# Binder substitutions against a *Pyrococcus kukulkanii* DUF2250 protein

The target is a DUF2250 domain-containing protein from *Pyrococcus kukulkanii*. Its site spans several helices and loops.

Target sequence: MQGERAGSSLKLLPVHLYVLLHLKKAGVDYAKMMAKVSGLPLDLINDAIRDLMEAGFIERDPGSAIKRSKARFKKAFEVPKHHTYYRLSRKGELFLRSFDPREYFNSLLPNGWEVVRALAERRNVNELDLDMETVEELKVYRFITEKGRKTEFFRVLSNSLSFQ

Starting minibinder, 80 residues: LDLSFDVDALDTEEGRRAFLQKVRDGYEEVVSTGASPDEISRFIRFIIRLYGRARGLSEEEFAFVDDILSQLRAIRAARA

Predicted complex (target, then binder):
């Protein structure tokens, strides 16, 4: 048995990756904003945040980092006072420094890197010759709608990772 | 093949463990009983729909499910 089974190595799903990438860019943010930007349900974002906090990738910000992210809040009075703010932990920062999108997407589904790159260039998954199980995985990861169109989440994620 | 599972159970470590056991048990049943390609396809889709929602899995646990899916696809092809 390997020691990494003890939860030291959480499998990051696309929603987890998005939260990390969002916080890297923003410095500090709250769940409702991350949901708004991605178009994902707030409950899903909250669940991903909980997983990431438990695995040590993100932490609550006591408010000191809000000044560093003022570009997102054009004016001080626009900072919502009733939200919990999060930021990357040192573990989260180090993870993103070594992050390899090709390896990640290939771990997510068969030939995954080529699949997501091809999807990024098309309007609808029907333009790709993918088997039904791969299409189902893309829906489960919320990259496409039930009708096969790219989601806002996929667009935001692909822009952050430059699927080029 | 019993393809019922409470998706809400996937929010707990206990429920995720039960899911992984169901994947293992279902695989063994496919191997031992000669399940048809259609039955195997339904089992594959069952797995896909649940493990993509099973947040909190380790890298090793996720890889286990991927390996089972790969083996099921090979068995299905051999029986087609």
């Amino acid at each position: 048995m390997q020691g990494e089974r003890a939860g030291s190595s959480l499998k990051l799903l696309p929603v987890h990756l998005y939260v990390l990438l969002h916080l890297k860019k923003a410095g500090v943010d709250y769940a409702k904003m991350m949901a708004k930007v991605s178009g994902l349900p707030l409950d899903l974002i909250n669940d991903a945040i909980r997983d990431l906090m438990e695995a040590g990738f993100i932490e609550r910000d006591p408010g000191s980092a809000i000044k560093r992210s003022k570009a997102r809040f054009k004016k001080a009075f626009e900072v919502p006072k009733h939200h919990t703010y999060y930021r990357l932990s040192r573990k989260g920062e180090l993870f993103l420094r070594s992050f390899d999108p090709r390896e990640y997407f290939n771990s997510l589904l068969p030939n995954g890197w080529e699949v997501v790159r091809a999807l990024a260039e098309r309007r609808n998954v029907n333009e790709l010759d993918l088997d039904m199980e791969t299409v189902e995985e893309l829906k489960v990861y919320r990259f496409i709608t039930e009708k096969g169109r790219k989601t806002e989440f996929f667009r935001v994620l692909s822009n952050s990772l430059s699927f080029q | 093949l019993d393809l019922s599972f409470d998706v809400d159970a996937l929010d707990t470590e206990e429920g995720r463990r039960a899911f992984l056991q169901k994947v293992r048990d279902g695989y063994e049943e496919v191997v031992s009983t000669g399940a048809s390609p259609d039955e195997i396809s339904r089992f594959i889709r069952f797995i896909i729909r649940l493990y993509g929602r099973a947040r909190g899995l380790s890298e090793e646990e996720f890889a286990f499910v991927d390996d089972i899916l790969s083996q099921l696809r090979a068995i299905r092809a051999a029986r087609a």

Every structure and outcome here is a computational prediction, with nothing measured in an assay. Each mutant is made from, and compared with, the best design so far, called the reference. Target residues are marked as such; all others are the binder's.

## Isoleucine in place of Gly56, aspartate in place of Ser58

Gly56 grazes target Leu10 and Asp51; Ser58 grazes target Ser9 and Lys11. Quick check: gain, loss, or wash?

Prediction: A large loss. No reliable pose emerges, perhaps because the loop needs glycine's flexibility, though either substitution could be responsible.

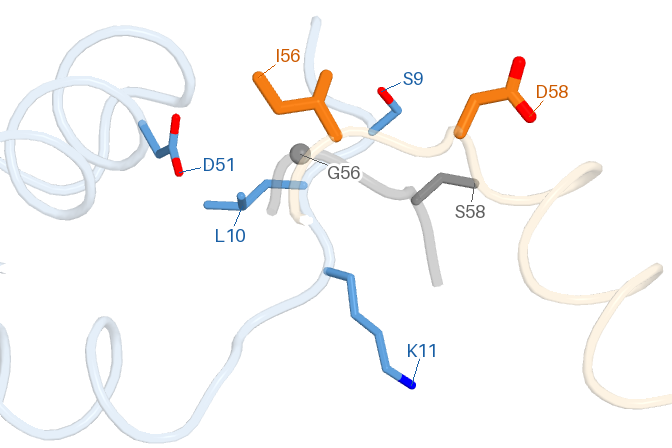
Ile56 and Asp58 near target Ser9, Lys11 and Asp51, with old side chains gray, new ones orange and target residues blue. Throughout, dashed lines are the polar contacts of just the one model drawn; the text goes by what most predictions agree on, which may be fewer bonds.

## Lysine in place of Arg55, aspartate in place of Glu60

Arg55 rests against target His16 and forms salt bridges with target Asp47 and Asp51; Glu60 has no steady partner. Is binding affected?

Prediction: It seems so: binding weakens greatly, with no dependable pose. Lysine may not span two carboxylates as arginine does.

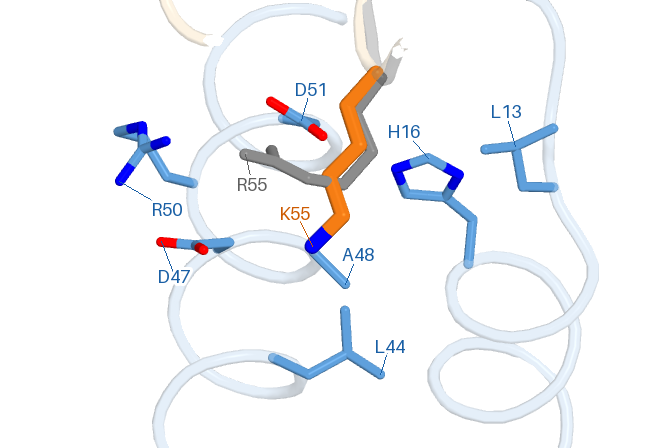
Lys55 overlaid on the reference pose, near target His16, Asp47 and Asp51.

## Lysine in place of both Tyr51 and Arg76

Tyr51 brushes target Glu137 and Tyr141; Arg76 pairs with target Glu133. Do the lysines help or hurt?

Prediction: They help greatly, and this mutant becomes the reference. Lys51 forms a salt bridge with target Glu137 and hydrogen-bonds to the target's Tyr141 and Leu108 backbone. Lys76 keeps the existing pairing. The new contacts suggest position 51 matters more, but neither substitution is tested alone.

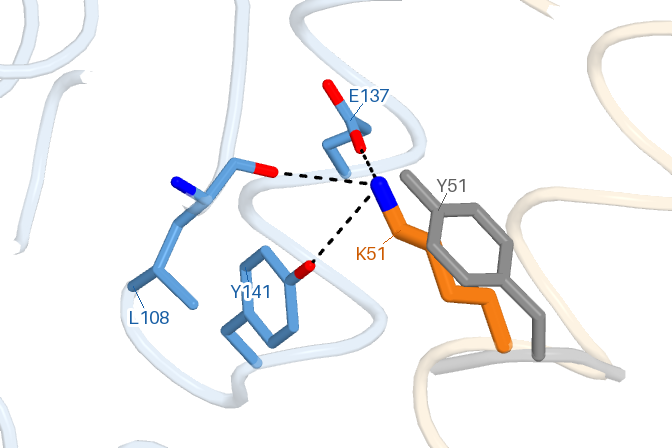
Lysine in place of Tyr51, with target Leu108, Glu137 and Tyr141.

## Phenylalanine in place of Leu3, valine in place of Phe62

Leu3 makes no steady target contact; Phe62 lies against target Lys11 and Leu108. Gain, loss, or wash?

Prediction: A loss. Phe3 stays unengaged, Val62 reaches only target Lys11, and Lys51 loses its salt bridge. Valine may fill the ring's space poorly.

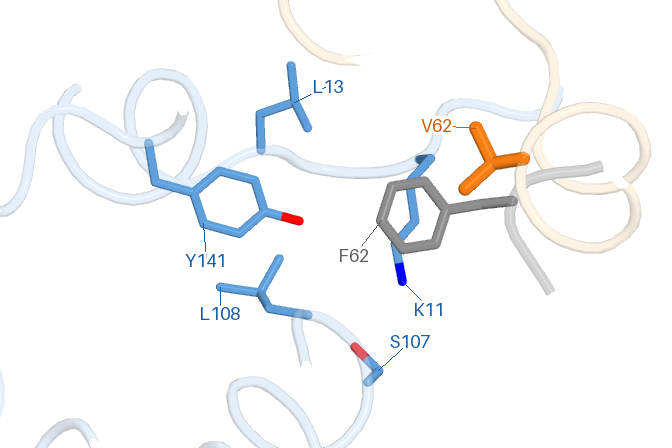
Valine in place of Phe62, near target Lys11 and Leu108.

## Methionine in place of Ile44, lysine in place of Glu59

Ile44 touches target Glu133. Glu59 lies against target Ser9 and Lys11, with a backbone hydrogen bond to that serine. Does binding change?

Prediction: It doesn't appear to, and the reference stays. Met44 keeps its partner and Lys59 keeps the backbone bond, which may explain the tolerance.

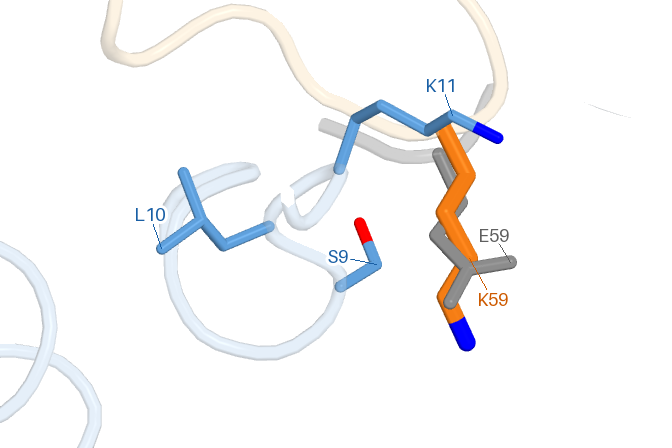
Lysine in place of Glu59, beside target Ser9, Leu10 and Lys11.

## Tyrosine in place of both Arg45 and Lys51

Arg45 touches target Met132, Glu133 and Glu136; Lys51 links target Leu108, Glu137 and Tyr141. Do the tyrosines help or hurt?

Prediction: They hurt badly, leaving no credible pose. Removing two positive charges probably suits this acidic surface poorly.

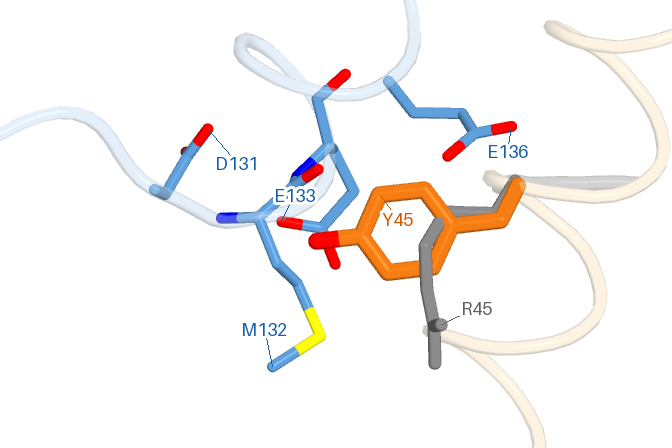
Tyr45 overlaid on the reference pose, near target Met132, Glu133 and Glu136.

## Lysine in place of Glu60, arginine in place of Phe62

Glu60 grazes target Ser8; Phe62 contacts target Lys11 and Leu108. Gain, loss, or wash?

Prediction: A large loss. The binder shifts, Lys60 finds no partner, and Arg62 retains only target Lys11. Added positive charge near that lysine may be unfavorable.

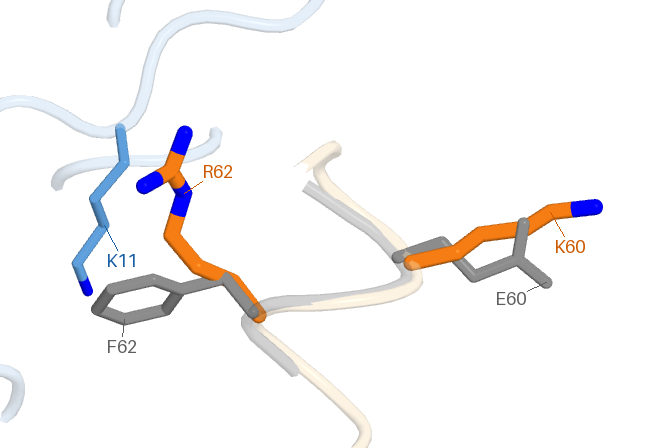
Lys60 and Arg62 with target Lys11, the old binder overlaid on the new pose.

## Asparagine in place of Lys51, histidine in place of Arg55

Lys51 pairs with target Glu137, and Arg55 with target Asp47 and Asp51. Is binding affected?

Prediction: Apparently so: it weakens sharply. In a shifted pose, Asn51 only brushes target Lys11, while His55 hydrogen-bonds to target Asp51. Losing both residues' salt bridges is the likely cause.

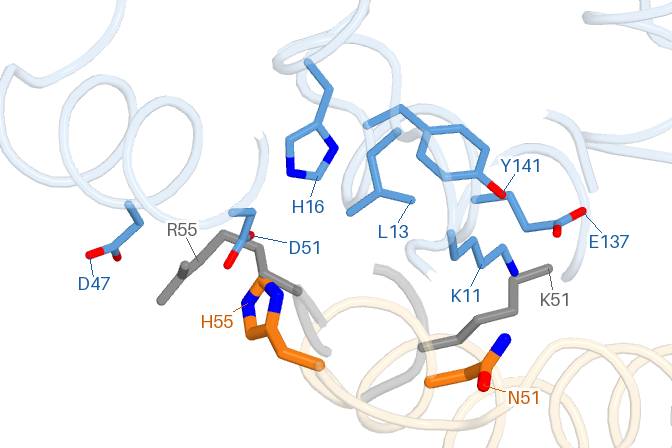
Asn51 and His55 with target Lys11, Asp47, Asp51 and Glu137.

## Phenylalanine in place of Gly52, histidine in place of Arg55

Gly52 skims target Leu13, Val140 and Tyr141; Arg55 bridges the two target aspartates. Does this pair help or hurt?

Prediction: It hurts greatly. Phe52 settles against those same neighbors, but the binder moves, His55 scarcely reaches target Asp51, and backbone bonds to target Ser9 and Lys11 disappear. The added packing apparently cannot compensate.

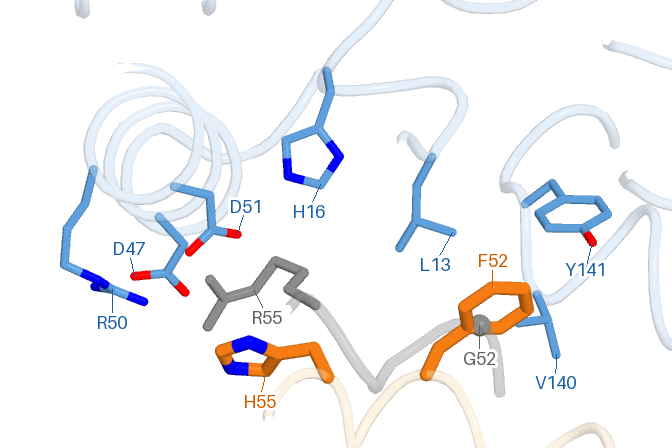
Phe52 and His55 with target Leu13, Asp51, Val140 and Tyr141.

## Glutamine in place of Glu61, leucine in place of Phe62

Glu61 has no steady partner; Phe62 rests on target Lys11 and Leu108. Gain, loss, or wash?

Prediction: A large loss. The pose changes, Gln61 stays unengaged, and Leu62 merely grazes target Arg5. Hydrophobicity alone may be insufficient at position 62.

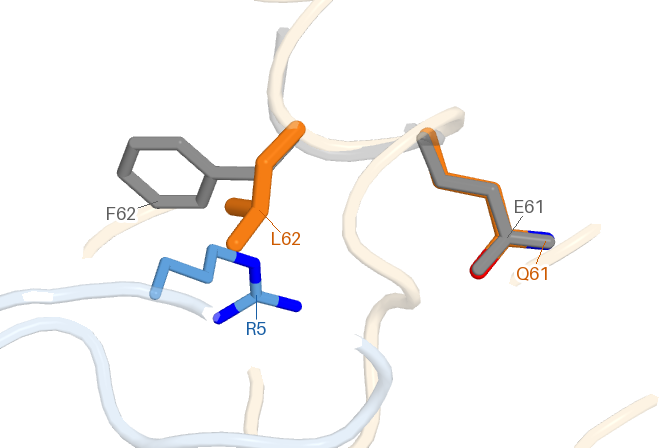
Gln61 and Leu62 with target Arg5, the old binder overlaid on the new pose.

## Serine in place of Lys51, isoleucine in place of Glu59

Lys51 bonds to target Leu108, Glu137 and Tyr141; Glu59 meets target Ser9 and Lys11. Does binding change?

Prediction: It seems to weaken greatly, with no trustworthy pose. Serine is probably too short for lysine's partners, and isoleucine may add to the cost.

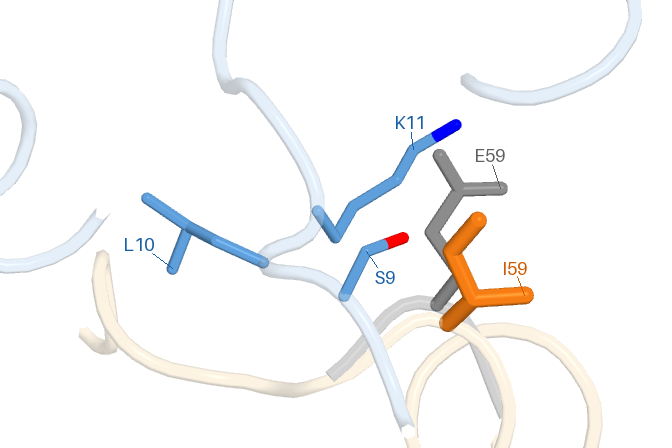
Ile59 overlaid on the reference pose, near target Ser9 and Lys11.

## Valine in place of Lys51, tyrosine in place of Arg55

Both original residues pair with target carboxylates. Do the substitutions help or hurt?

Prediction: They hurt severely. Val51 has no stable contact, Tyr55 only brushes target Asp51, and the displaced binder loses its backbone bonds to target Ser9 and Lys11. The charged pairs probably help hold it in position.

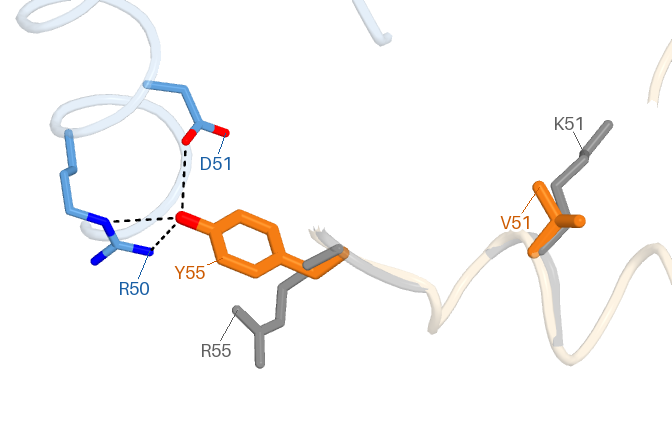
Val51 and Tyr55 with target Arg50 and Asp51, the old binder overlaid on the new pose.

## Asparagine in place of Ile48, tyrosine in place of Phe62

Ile48 nestles against target Glu133, Glu136, Glu137 and Val140; Phe62 touches target Lys11 and Leu108. Gain, loss, or wash?

Prediction: A large loss, without a reliable pose. Both substitutions add polar groups that may be costly to bury.

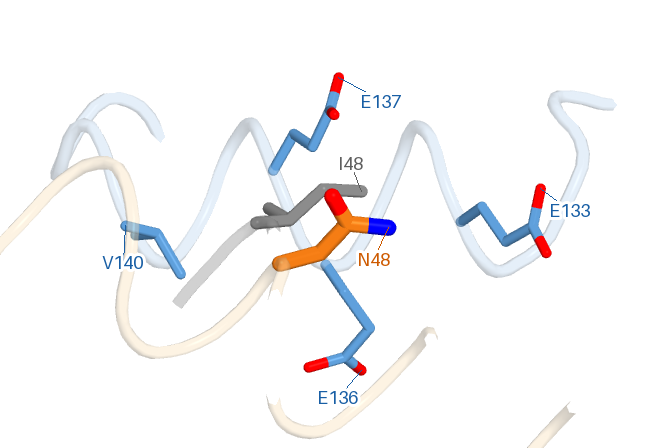
Asparagine in place of Ile48, with target Glu133, Glu136, Glu137 and Val140.

## Isoleucine in place of Leu20, aspartate in place of Glu60

Leu20 makes no steady target contact; Glu60 skims target Ser8. Is binding affected?

Prediction: Apparently not, so the reference stays. Neither new residue engages the target. Tolerance of Asp60 here suggests that Lys55 accounts for their earlier joint loss.

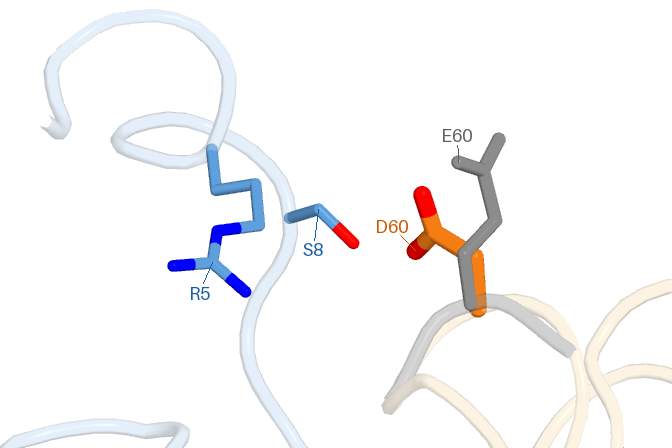
Aspartate in place of Glu60, with target Arg5 and Ser8.

## Glutamate in place of Lys51, leucine in place of Arg73

Lys51 pairs with target Glu137, and Arg73 with target Asp131. Does this combination help or hurt?

Prediction: It hurts greatly, and no convincing pose remains. Neither replacement can make those salt bridges, and Glu51 probably repels target Glu137.

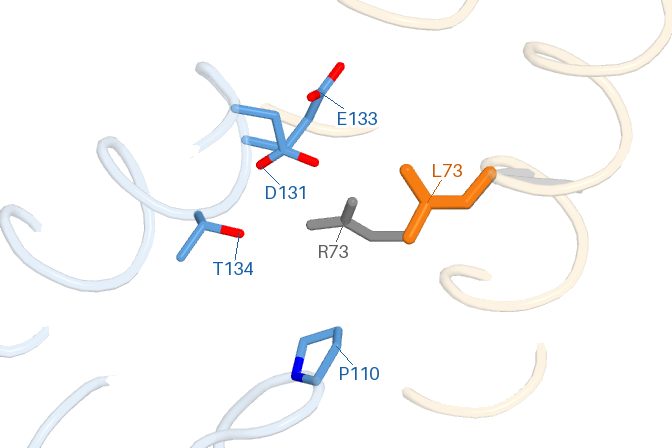
Leu73 overlaid on the reference pose, near target Pro110, Asp131 and Thr134.

## Valine in place of Arg55, threonine in place of Phe62

Arg55 reaches target His16, Asp47 and Asp51; Phe62 meets target Lys11 and Leu108. Gain, loss, or wash?

Prediction: A large loss. The binder cannot be placed reliably, plausibly because these short, branched side chains reach neither patch well.

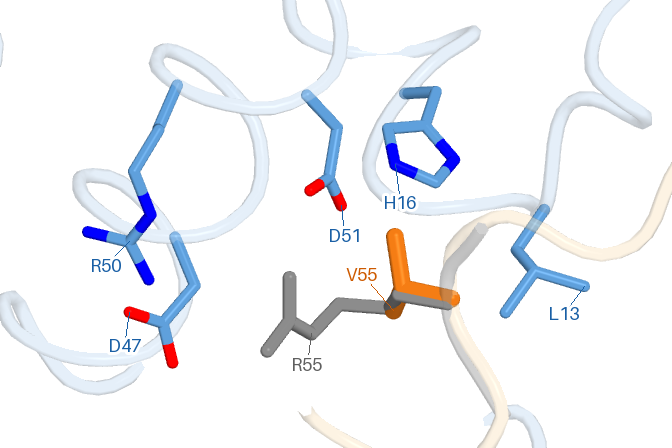
Val55 overlaid on the reference pose, near target His16, Asp47 and Asp51.

## Leucine in place of Glu59, asparagine in place of Arg73

Glu59 shares a backbone bond with target Ser9; Arg73 pairs with target Asp131. Does binding change?

Prediction: It seems to weaken sharply. Leu59 touches target Lys11 but lacks the backbone bond, and Asn73 has no steady partner. Since position 59 tolerates lysine, losing Arg73 may matter more, though leucine could contribute.

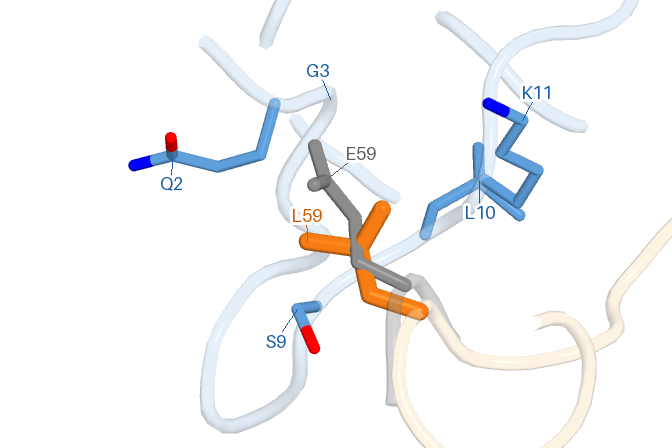
Leucine in place of Glu59, near target Ser9, Leu10 and Lys11.

## Phenylalanine in place of Leu57, glutamine in place of Asp66

Leu57 shares a backbone bond with target Lys11; Asp66 grazes target Ser107. Does this pair help or hurt?

Prediction: It helps, and this mutant becomes the reference. Phe57 keeps the backbone bond, while Gln66 hydrogen-bonds to the backbone of target Ser107 and Leu108. Glutamine's longer reach and hydrogen-donating amide may explain the gain, although neither substitution is isolated.

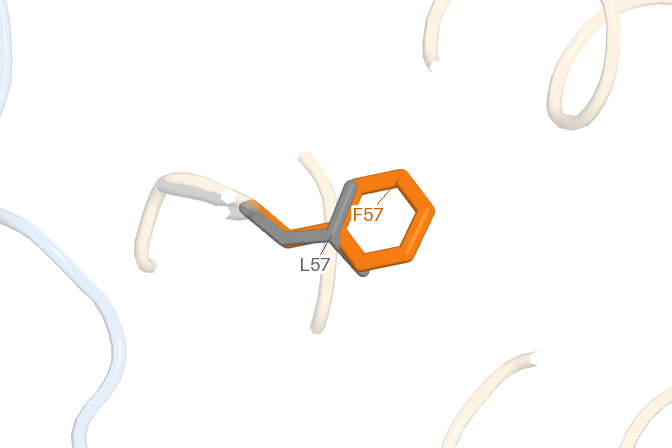
Phenylalanine in place of Leu57, with no target residue near enough to draw.

## What this target wants from a binder

The best design carries Lys51, Phe57, Gln66 and Lys76, and is predicted to bind far better than the start.

Final sequence: LDLSFDVDALDTEEGRRAFLQKVRDGYEEVVSTGASPDEISRFIRFIIRLKGRARGFSEEEFAFVQDILSQLRAIKAARA

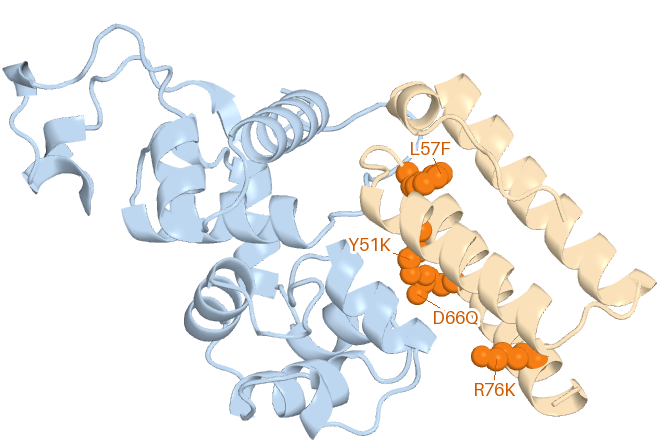
The final complex, target pale blue and binder pale orange, with side chains that differ from the start as orange spheres.

The predictions favor long, positive side chains facing the target's acids: Lys51 at target Glu137, Arg55 at target Asp47 and Asp51, Arg49 at target Glu136, Arg73 at target Asp131, and Lys76 at target Glu133. They also favor hydrophobic packing from Ile48 and Phe62, backbone bonds from positions 57 and 59 to target Lys11 and Ser9, and an amide at position 66, tested together with Phe57.

Although paired substitutions leave individual effects uncertain, the predictions argue against replacing Lys51, Arg55, Phe62 or Arg73, making position 48 polar, or adding bulk at Gly56. Positions 20, 44 and 60 appear to tolerate conservative changes.